Researcher: A tyrosine on a loop, just past a run of lysines and an arginine, stands out at this site. The target is a putative pre-16S rRNA nuclease from a Chloroflexota bacterium, possibly one domain of it.

The target sequence is MRWIGVDYGESYIGVAVSNDNNTMAIPKEIILFNNHIMFFTSMLELDAFQGFVVGLPMHLSGHEGVLAEKARKFGTHLNEQFKLKIIYEDERLTSKQSESIPRKKKARYDDIAASIILQQYLDRK

The starting minibinder, 63 residues long, is SPKRIRRFLFRLGKRILRRVLDELEAEGDVSEEETEEAIYFLFGFWMAVLEAFDKFVERKEKQ

Here is the predicted structure of the unmutated complex.
Amino acid sequence: MRWIGVDYGESYIGVAVSNDNNTMAIPKEIILFNNHIMFFTSMLELDAFQGFVVGLPMHLSGHEGVLAEKARKFGTHLNEQFKLKIIYEDERLTSKQSESIPRKKKARYDDIAASIILQQYLDRK
Amino acid sequence: SPKRIRRFLFRLGKRILRRVLDELEAEGDVSEEETEEAIYFLFGFWMAVLEAFDKFVERKEKQ
Repeated sequence: MRWIGVDYGESYIGVAVSNDNNTMAIPKEIILFNNHIMFFTSMLELDAFQGFVVGLPMHLSGHEGVLAEKARKFGTHLNEQFKLKIIYEDERLTSKQSESIPRKKKARYDDIAASIILQQYLDRK
Repeated sequence: SPKRIRRFLFRLGKRILRRVLDELEAEGDVSEEETEEAIYFLFGFWMAVLEAFDKFVERKEKQ
């Protein structure tokens, strides 16, 4: 069964999916945060997935900041809503800004970022 | 080994994609839309290369 890659953001979520044999991650969509329940409900009605791979935007030192804490809370929320496995993937090369850096237009490429997160997980299995 | 090469190619593609993004954003005469088009094209191309590599390895293992 395939996996769903997730690049969590407060305004936008990047979405990727794996191919049938779980060897390639494919960018799927950039969605508004407020649309994620509807989007994932629709996706799960069409196909079977075993779980979500959620990126953890960590500091280079390996410490978790506020953004990583929010990503973990989002993962807990996804498990509660959809009853699927949640895997957290350390991504120190994430596209998401740290909380101490002014926001840029990060919605662009969020689906690519989700694909990179998912691919890292697929490659280590 | 094929797995090591595959992992290397993926990491190389990430570095190239980041470098291209940084260079295009620094160019004064390249719009945000042109940058976006180039990045999605380059990413798609790189994923196709990885897929071709996987198929090459698969065919070789069946020989």

How do they meet?

Modeller: The structures and binding outcomes here are all predictions, with no affinity measurements behind them. That tyrosine is target Tyr109, and it lies against binder Leu21, Glu36, Ile39 and Tyr40. On the binder's first helix, Phe10 and Lys14 cover target Ile116, while Arg6 and Glu25 form salt bridges with target Asp123 and Arg108, respectively. On its second helix, Phe43 rests on target Pro27, Ile112 and Ser115, and Met47 and Leu50 meet target Met24.

Researcher: What does E32D do in the binder's second helix?

Modeller: It is predicted to boost binding, and this mutant becomes the parent, the design on which further mutations are made. Glu32 pairs with target Lys105 and leans on Arg108. Asp32 forms salt bridges with both and adds a backbone hydrogen bond to Arg108. Binder Glu36 also gains a salt bridge to that arginine, and Phe10 reaches target Gln120. The shorter acid seems to fit this basic loop more closely.

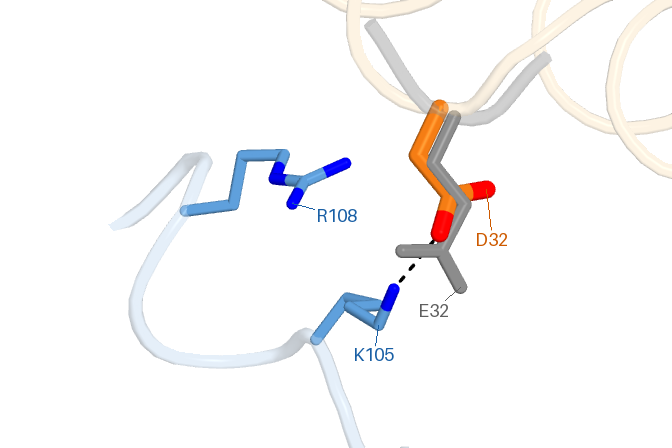
E32D beside target Lys105 and Arg108, with the old side chain gray, the new one orange and target residues blue. Dashes in these pictures mark polar contacts in a single prediction; the text goes by what most predictions agree on, which may be fewer bonds.

Researcher: What about I39Y?

Modeller: Predicted binding is greatly reduced, so the parent stays. Binder Ile39 sits against target Tyr109, and with tyrosine in its place there is no reliable bound arrangement. A large ring may not fit where the compact, branched side chain does.

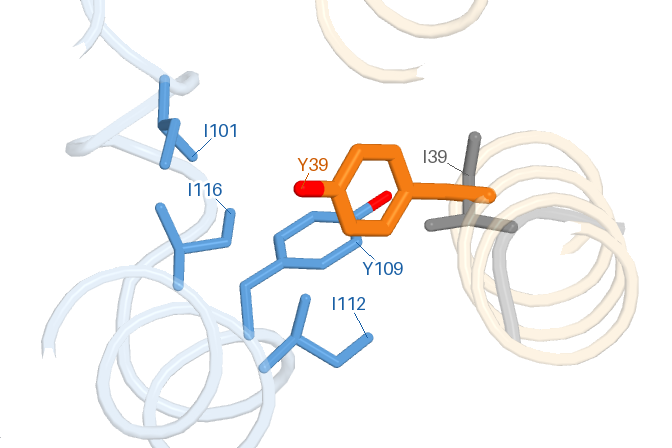
I39Y with target Ile101, Tyr109, Ile112 and Ile116.

Researcher: And R18E+E36G, one on each helix?

Modeller: This mutant is predicted to bind worse and is dropped. Binder Arg18 touches target Gln97, whereas Glu18 has no lasting partner. Gly36 gives up the glutamate's salt bridge to target Arg108 and backbone hydrogen bond to Tyr109, which it now only grazes. That looser hold on the loop is a plausible cause, though the mutations are not separated.

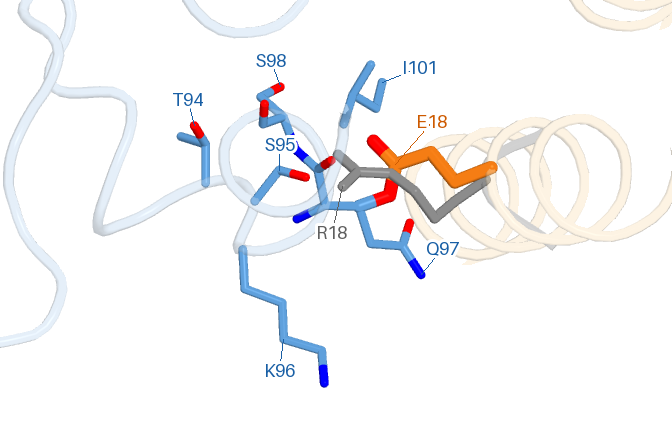
R18E near target Thr94, Ser95, Lys96, Gln97, Ser98 and Ile101.

Researcher: How does R6Y+L21W fare?

Modeller: The modelled interface deteriorates sharply, and the parent is kept. Binder Arg6 pairs with target Asp123 and hydrogen bonds to the backbone of Thr23, while binder Leu21 meets target Tyr109. Tyrosine cannot supply the charge, and tryptophan may crowd the loop. Either could explain why the mutant cannot be placed with confidence.

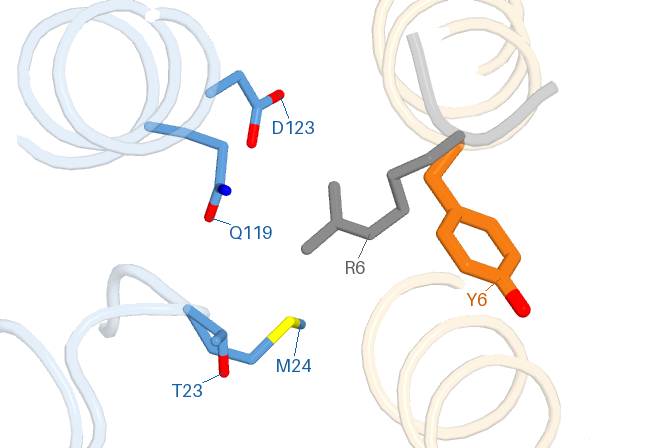
R6Y, overlaid on the parent's pose, with target Thr23, Met24, Gln119 and Asp123.

Researcher: What happens with F10W+L50F?

Modeller: It is predicted to bind far worse, and neither mutation is retained. In the parent, Phe10 lies across target Ile116, Gln119 and Gln120, and Leu50 against target Met24. Both replacements add bulk, so crowding is possible, but the mutant's placement is too uncertain to show where.

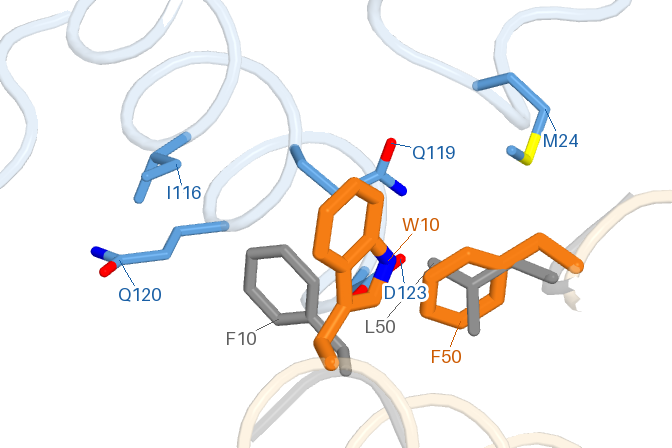
F10W+L50F, overlaid on the parent's pose, with target Met24, Ile116, Gln119, Gln120 and Asp123.

Researcher: And I39E+F43M, both on the second helix?

Modeller: The pair is predicted to diminish binding severely, leaving no dependable complex, so the parent stands. Glu39 puts a charge where isoleucine covers target Tyr109. Met43 substitutes a flexible chain for the ring resting on target Pro27, Ile112, Ser115 and Ile116. Either change could spoil this largely nonpolar patch.

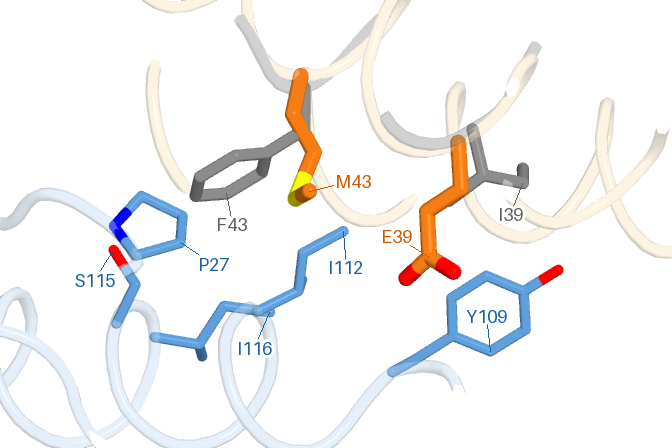
I39E+F43M, overlaid on the parent's pose, with target Pro27, Tyr109, Ile112, Ser115 and Ile116.

Researcher: What does L21A+K60L give?

Modeller: Predicted binding is improved, making this the new parent. Binder Ala21 only brushes target Tyr109, and position 60 has no consistent contact before or after. The binder shifts, so that its Glu25 hydrogen bonds to target Tyr109 and its Asp32 settles against target Lys106 and Ala107. Binder Asp32 and Glu36 lose their salt bridges to target Arg108, and Glu36 stops packing against Tyr109. The smaller residue at 21 may permit the shift, but neither mutation can be credited alone.

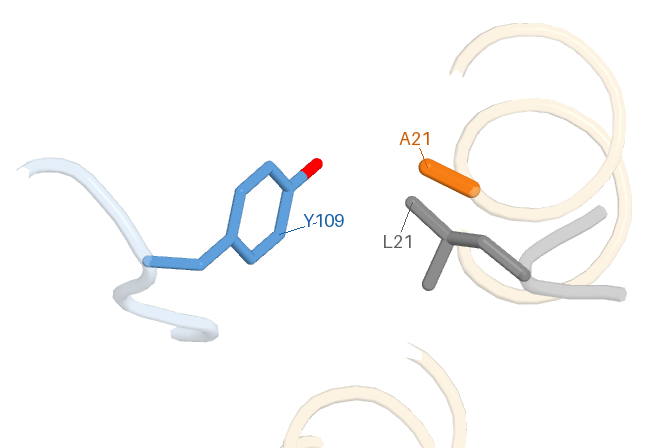
L21A beside target Tyr109.

Researcher: What about R18E+E27N+E51S?

Modeller: The mutant is predicted to bind much worse and is set aside, with no trustworthy placement. In the parent, Arg18 and the loop residue Glu27 have no regular target partner, and Glu51 only skims target Met24. These contacts do not explain the loss.

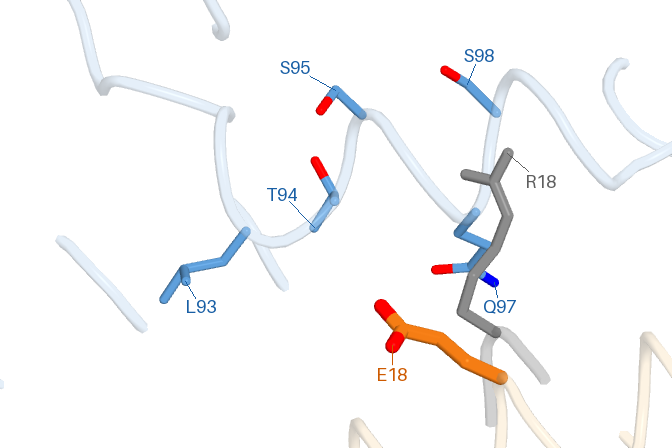
R18E near target Leu93, Thr94, Ser95, Gln97 and Ser98.

Researcher: And R18E+A48G+E51S?

Modeller: Predicted binding is again greatly reduced, without a well-defined complex, and the parent remains. Binder Ala48, like Arg18, does not engage the target, and Glu51 hardly does. Glycine might destabilize the second helix, but that is an inference from general chemistry.

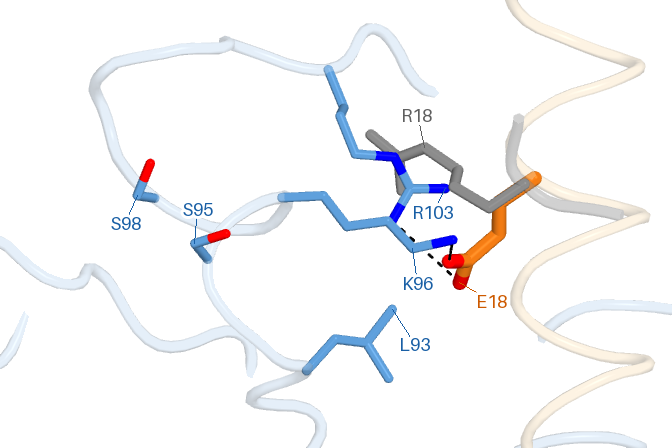
R18E near target Leu93, Ser95, Lys96, Ser98 and Arg103.

Researcher: How about R18E+E27N+W46L?

Modeller: The modelled interface improves, and all three mutations enter the parent. Binder positions 18 and 27 still lack steady partners, and Leu46 gives up the tryptophan's contact with target Ile116. The gains lie elsewhere: binder Arg6 and Arg7 hydrogen bond to the backbones of target Thr23 and Asp123, respectively, and Ile39 reaches target Ile112. Removing a bulky ring may let the helices seat better, although W46L is not seen on its own.

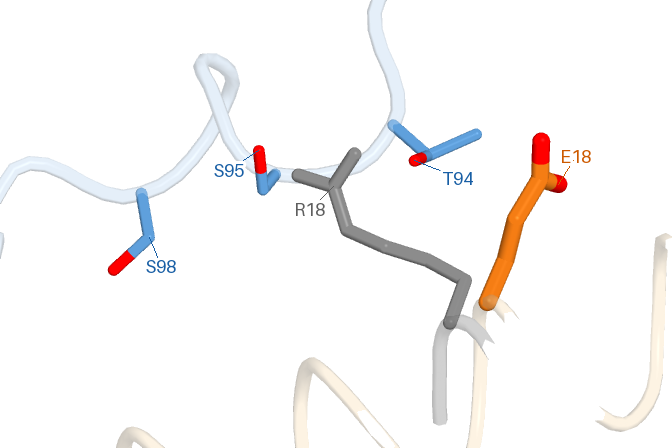
R18E near target Thr94, Ser95 and Ser98.

Researcher: What does D22G do in the first helix?

Modeller: Predicted binding is essentially unchanged, so the parent keeps Asp22. Its faint contact with target Thr94 disappears, as does the contact of binder Phe43 with target Ile116. Neither appears to matter much.

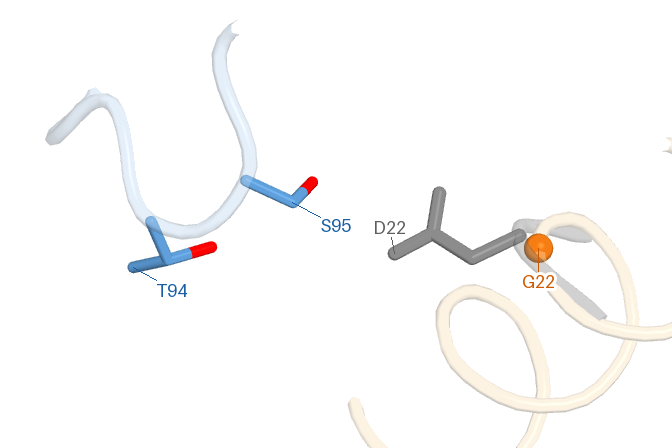
D22G beside target Thr94 and Ser95.

Researcher: And F8A+A48G+E51S?

Modeller: This combination is predicted to diminish binding greatly and is not kept. No clear bound arrangement emerges, although binder Phe8 and Ala48 have no stable target contact and Glu51 is marginal at target Met24. Losing a large hydrophobic side chain while adding a helical glycine could weaken the binder's own fold.

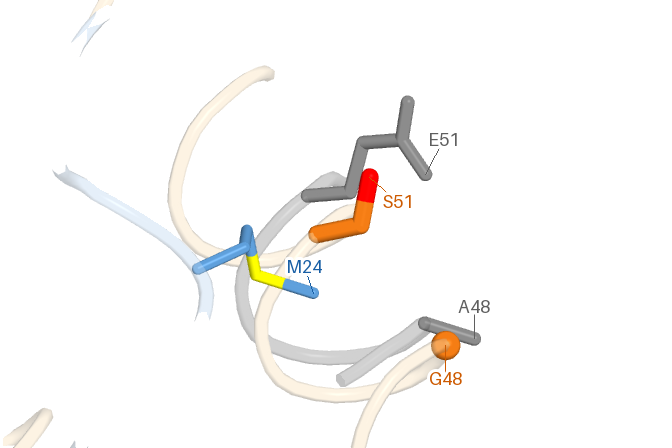
E51S and A48G with target Met24.

Researcher: What comes of A21R+D22T?

Modeller: It is predicted to bind far worse, with no credible placement, and the parent holds. Binder Ala21 and Asp22 make only glancing contact with target Tyr109 and Thr94, respectively. A long, positive arginine may be unwelcome beside the target's basic loop, and threonine is a poor helix former, so either could contribute.

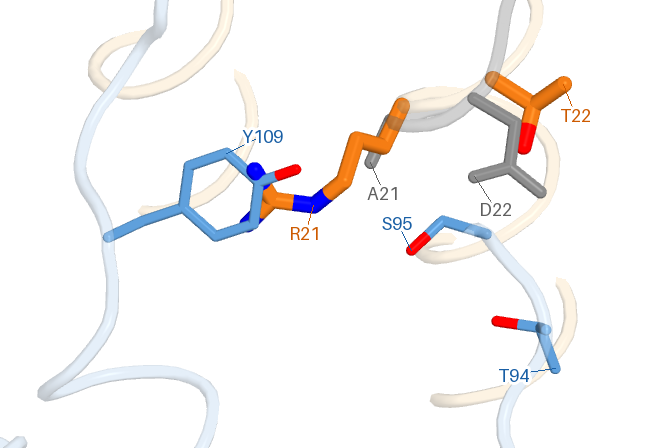
A21R+D22T, overlaid on the parent's pose, with target Thr94, Ser95 and Tyr109.

Researcher: What does E51S do by itself?

Modeller: The modelled interface is about as good as before, and the mutation is not adopted. Serine grazes target Met24 as glutamate does, while binder Phe43 loses touch with target Ile116. E51S is thus tolerated in this parent, though it may act differently in the earlier combinations.

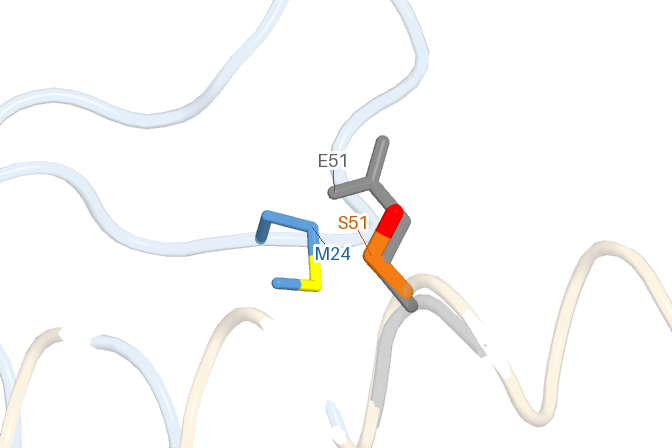
E51S beside target Met24.

Researcher: And K14V+E25D, both on the first helix?

Modeller: Predicted binding is sharply reduced, so both are discarded. Val14 still meets target Ile116 but cannot make the lysine's hydrogen bond to Gln120. Asp25 trades packing and a hydrogen bond with target Tyr109 for a salt bridge to Arg108. Binder Phe10 also loses target Gln120, and Asp32 loses target Lys106. The new salt bridge apparently cannot compensate, even with an added hydrogen bond from binder Tyr40 to the backbone of target Arg108.

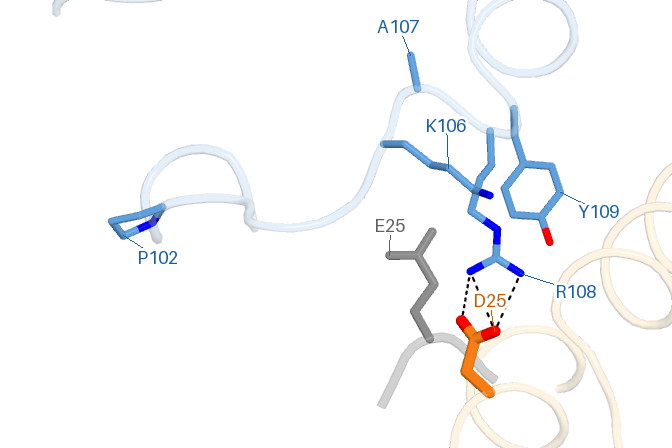
E25D with target Pro102, Lys106, Ala107, Arg108 and Tyr109.

Researcher: What about F10Y?

Modeller: The modelled interface deteriorates drastically, and the parent retains Phe10. That ring lies on target Ile116, Gln119 and Gln120, and adding just a hydroxyl leaves the binder without a convincing position. The hydroxyl probably lacks room or a hydrogen bonding partner there.

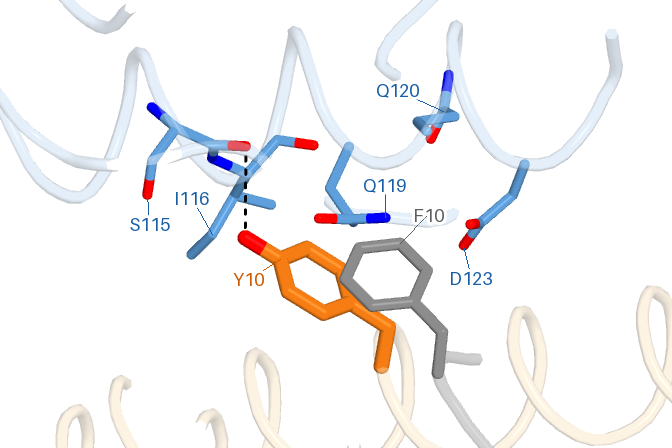
F10Y with target Ser115, Ile116, Gln119, Gln120 and Asp123.

Researcher: How does F45V+R59E fare?

Modeller: It is predicted to bind about as well as the parent, which stays. Neither of these second-helix positions engages the target before or after. Binder Glu25 gains a salt bridge to target Arg103 and Glu51 rests on target Met24, while Phe43 loses target Ile116, with no evident net effect.

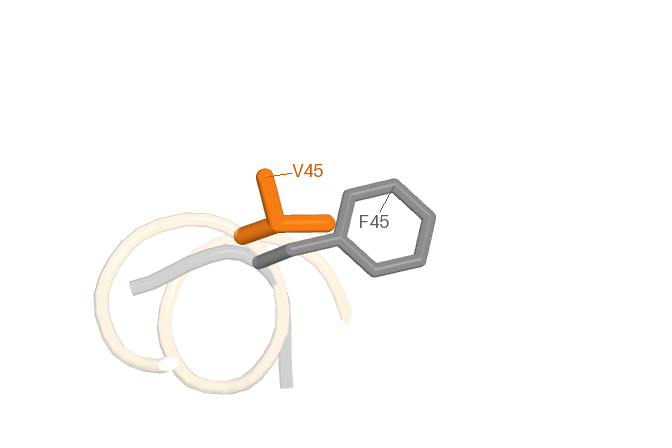
F45V, with no target residue close enough to be drawn.

Researcher: And E18Y+D22E+E36Y?

Modeller: The mutant is predicted to bind much worse and is not carried forward. Binder Tyr18 reaches target Ile116, while Glu22 has no lasting contact. Glu36 lies against target Ala107 and Arg108, hydrogen bonding to the latter's backbone; Tyr36 instead spreads over target Arg108, Tyr109, Asp111 and Ile112 and hydrogen bonds to Asp111. Binder Tyr40 gains target Pro27, but Arg7 and Asp32 lose their hydrogen bonds to the backbones of target Asp123 and Lys106. The new rings may pull the binder off its anchors at both ends.

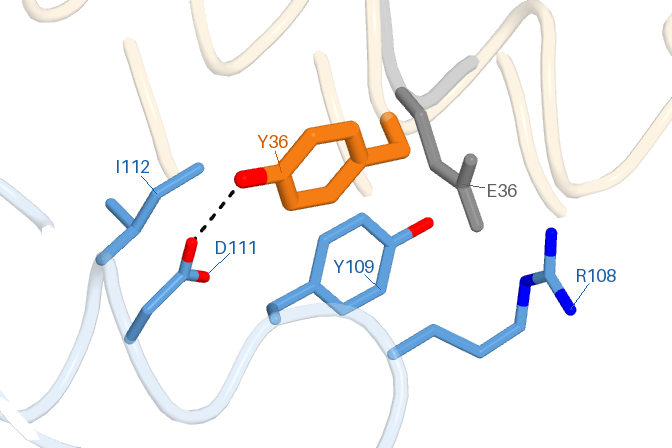
E36Y, with the parent overlaid on the new pose, beside target Arg108, Tyr109, Asp111 and Ile112.

Researcher: Which design comes out best overall?

Modeller: The one carrying R18E+L21A+E27N+E32D+W46L+K60L. It is predicted to bind far better than the starting design, and its interface is modelled with confidence.

Its sequence is SPKRIRRFLFRLGKRILERVADELEANGDVSDEETEEAIYFLFGFLMAVLEAFDKFVERLEKQ

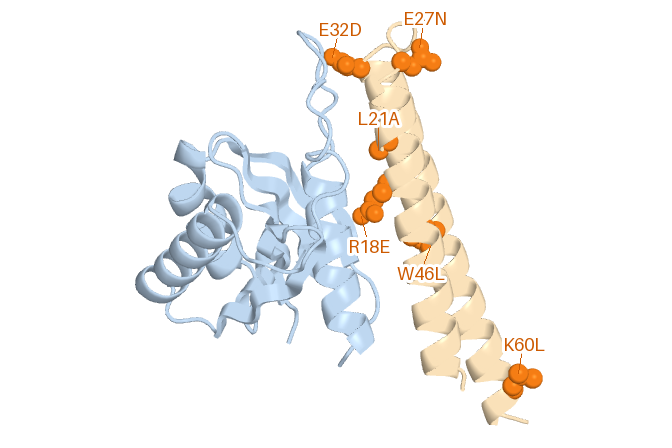
The whole final complex, with the target pale blue, the binder pale orange and side chains that differ from the start as orange spheres.

Researcher: So what does this target want from a binder?

Modeller: The predictions favor a closely fitted hydrophobic center. That means phenylalanine at binder position 10 against target Ile116, Gln119 and Gln120, and a compact aliphatic residue at 39 against target Tyr109 and Ile112. Binder Phe43 extends this patch to target Pro27. Binder Tyr40 hydrogen bonds to target Asp111, and Met47 and Leu50 cover target Met24, though no mutant probes those three positions.

Around the center, they favor polar anchors of suitable length. The clearest is a short acid at binder position 32, beside the target's basic loop. Binder Glu25 and Glu36 also hold that loop, Lys14 reaches target Gln120, and Arg6 and Arg7 hold target Asp123. Smaller residues at binder positions 21 and 46 accompany predicted gains, but only as parts of combinations.

The predictions argue most directly against tyrosine at binder position 10 or 39. From combined mutations, they also caution against charge at 39, tryptophan or arginine at 21, shortening 14 and 25, and glycine at 36 or 48. Extra packing or a new salt bridge is not favored when it costs the binder its hold on both ends of the site.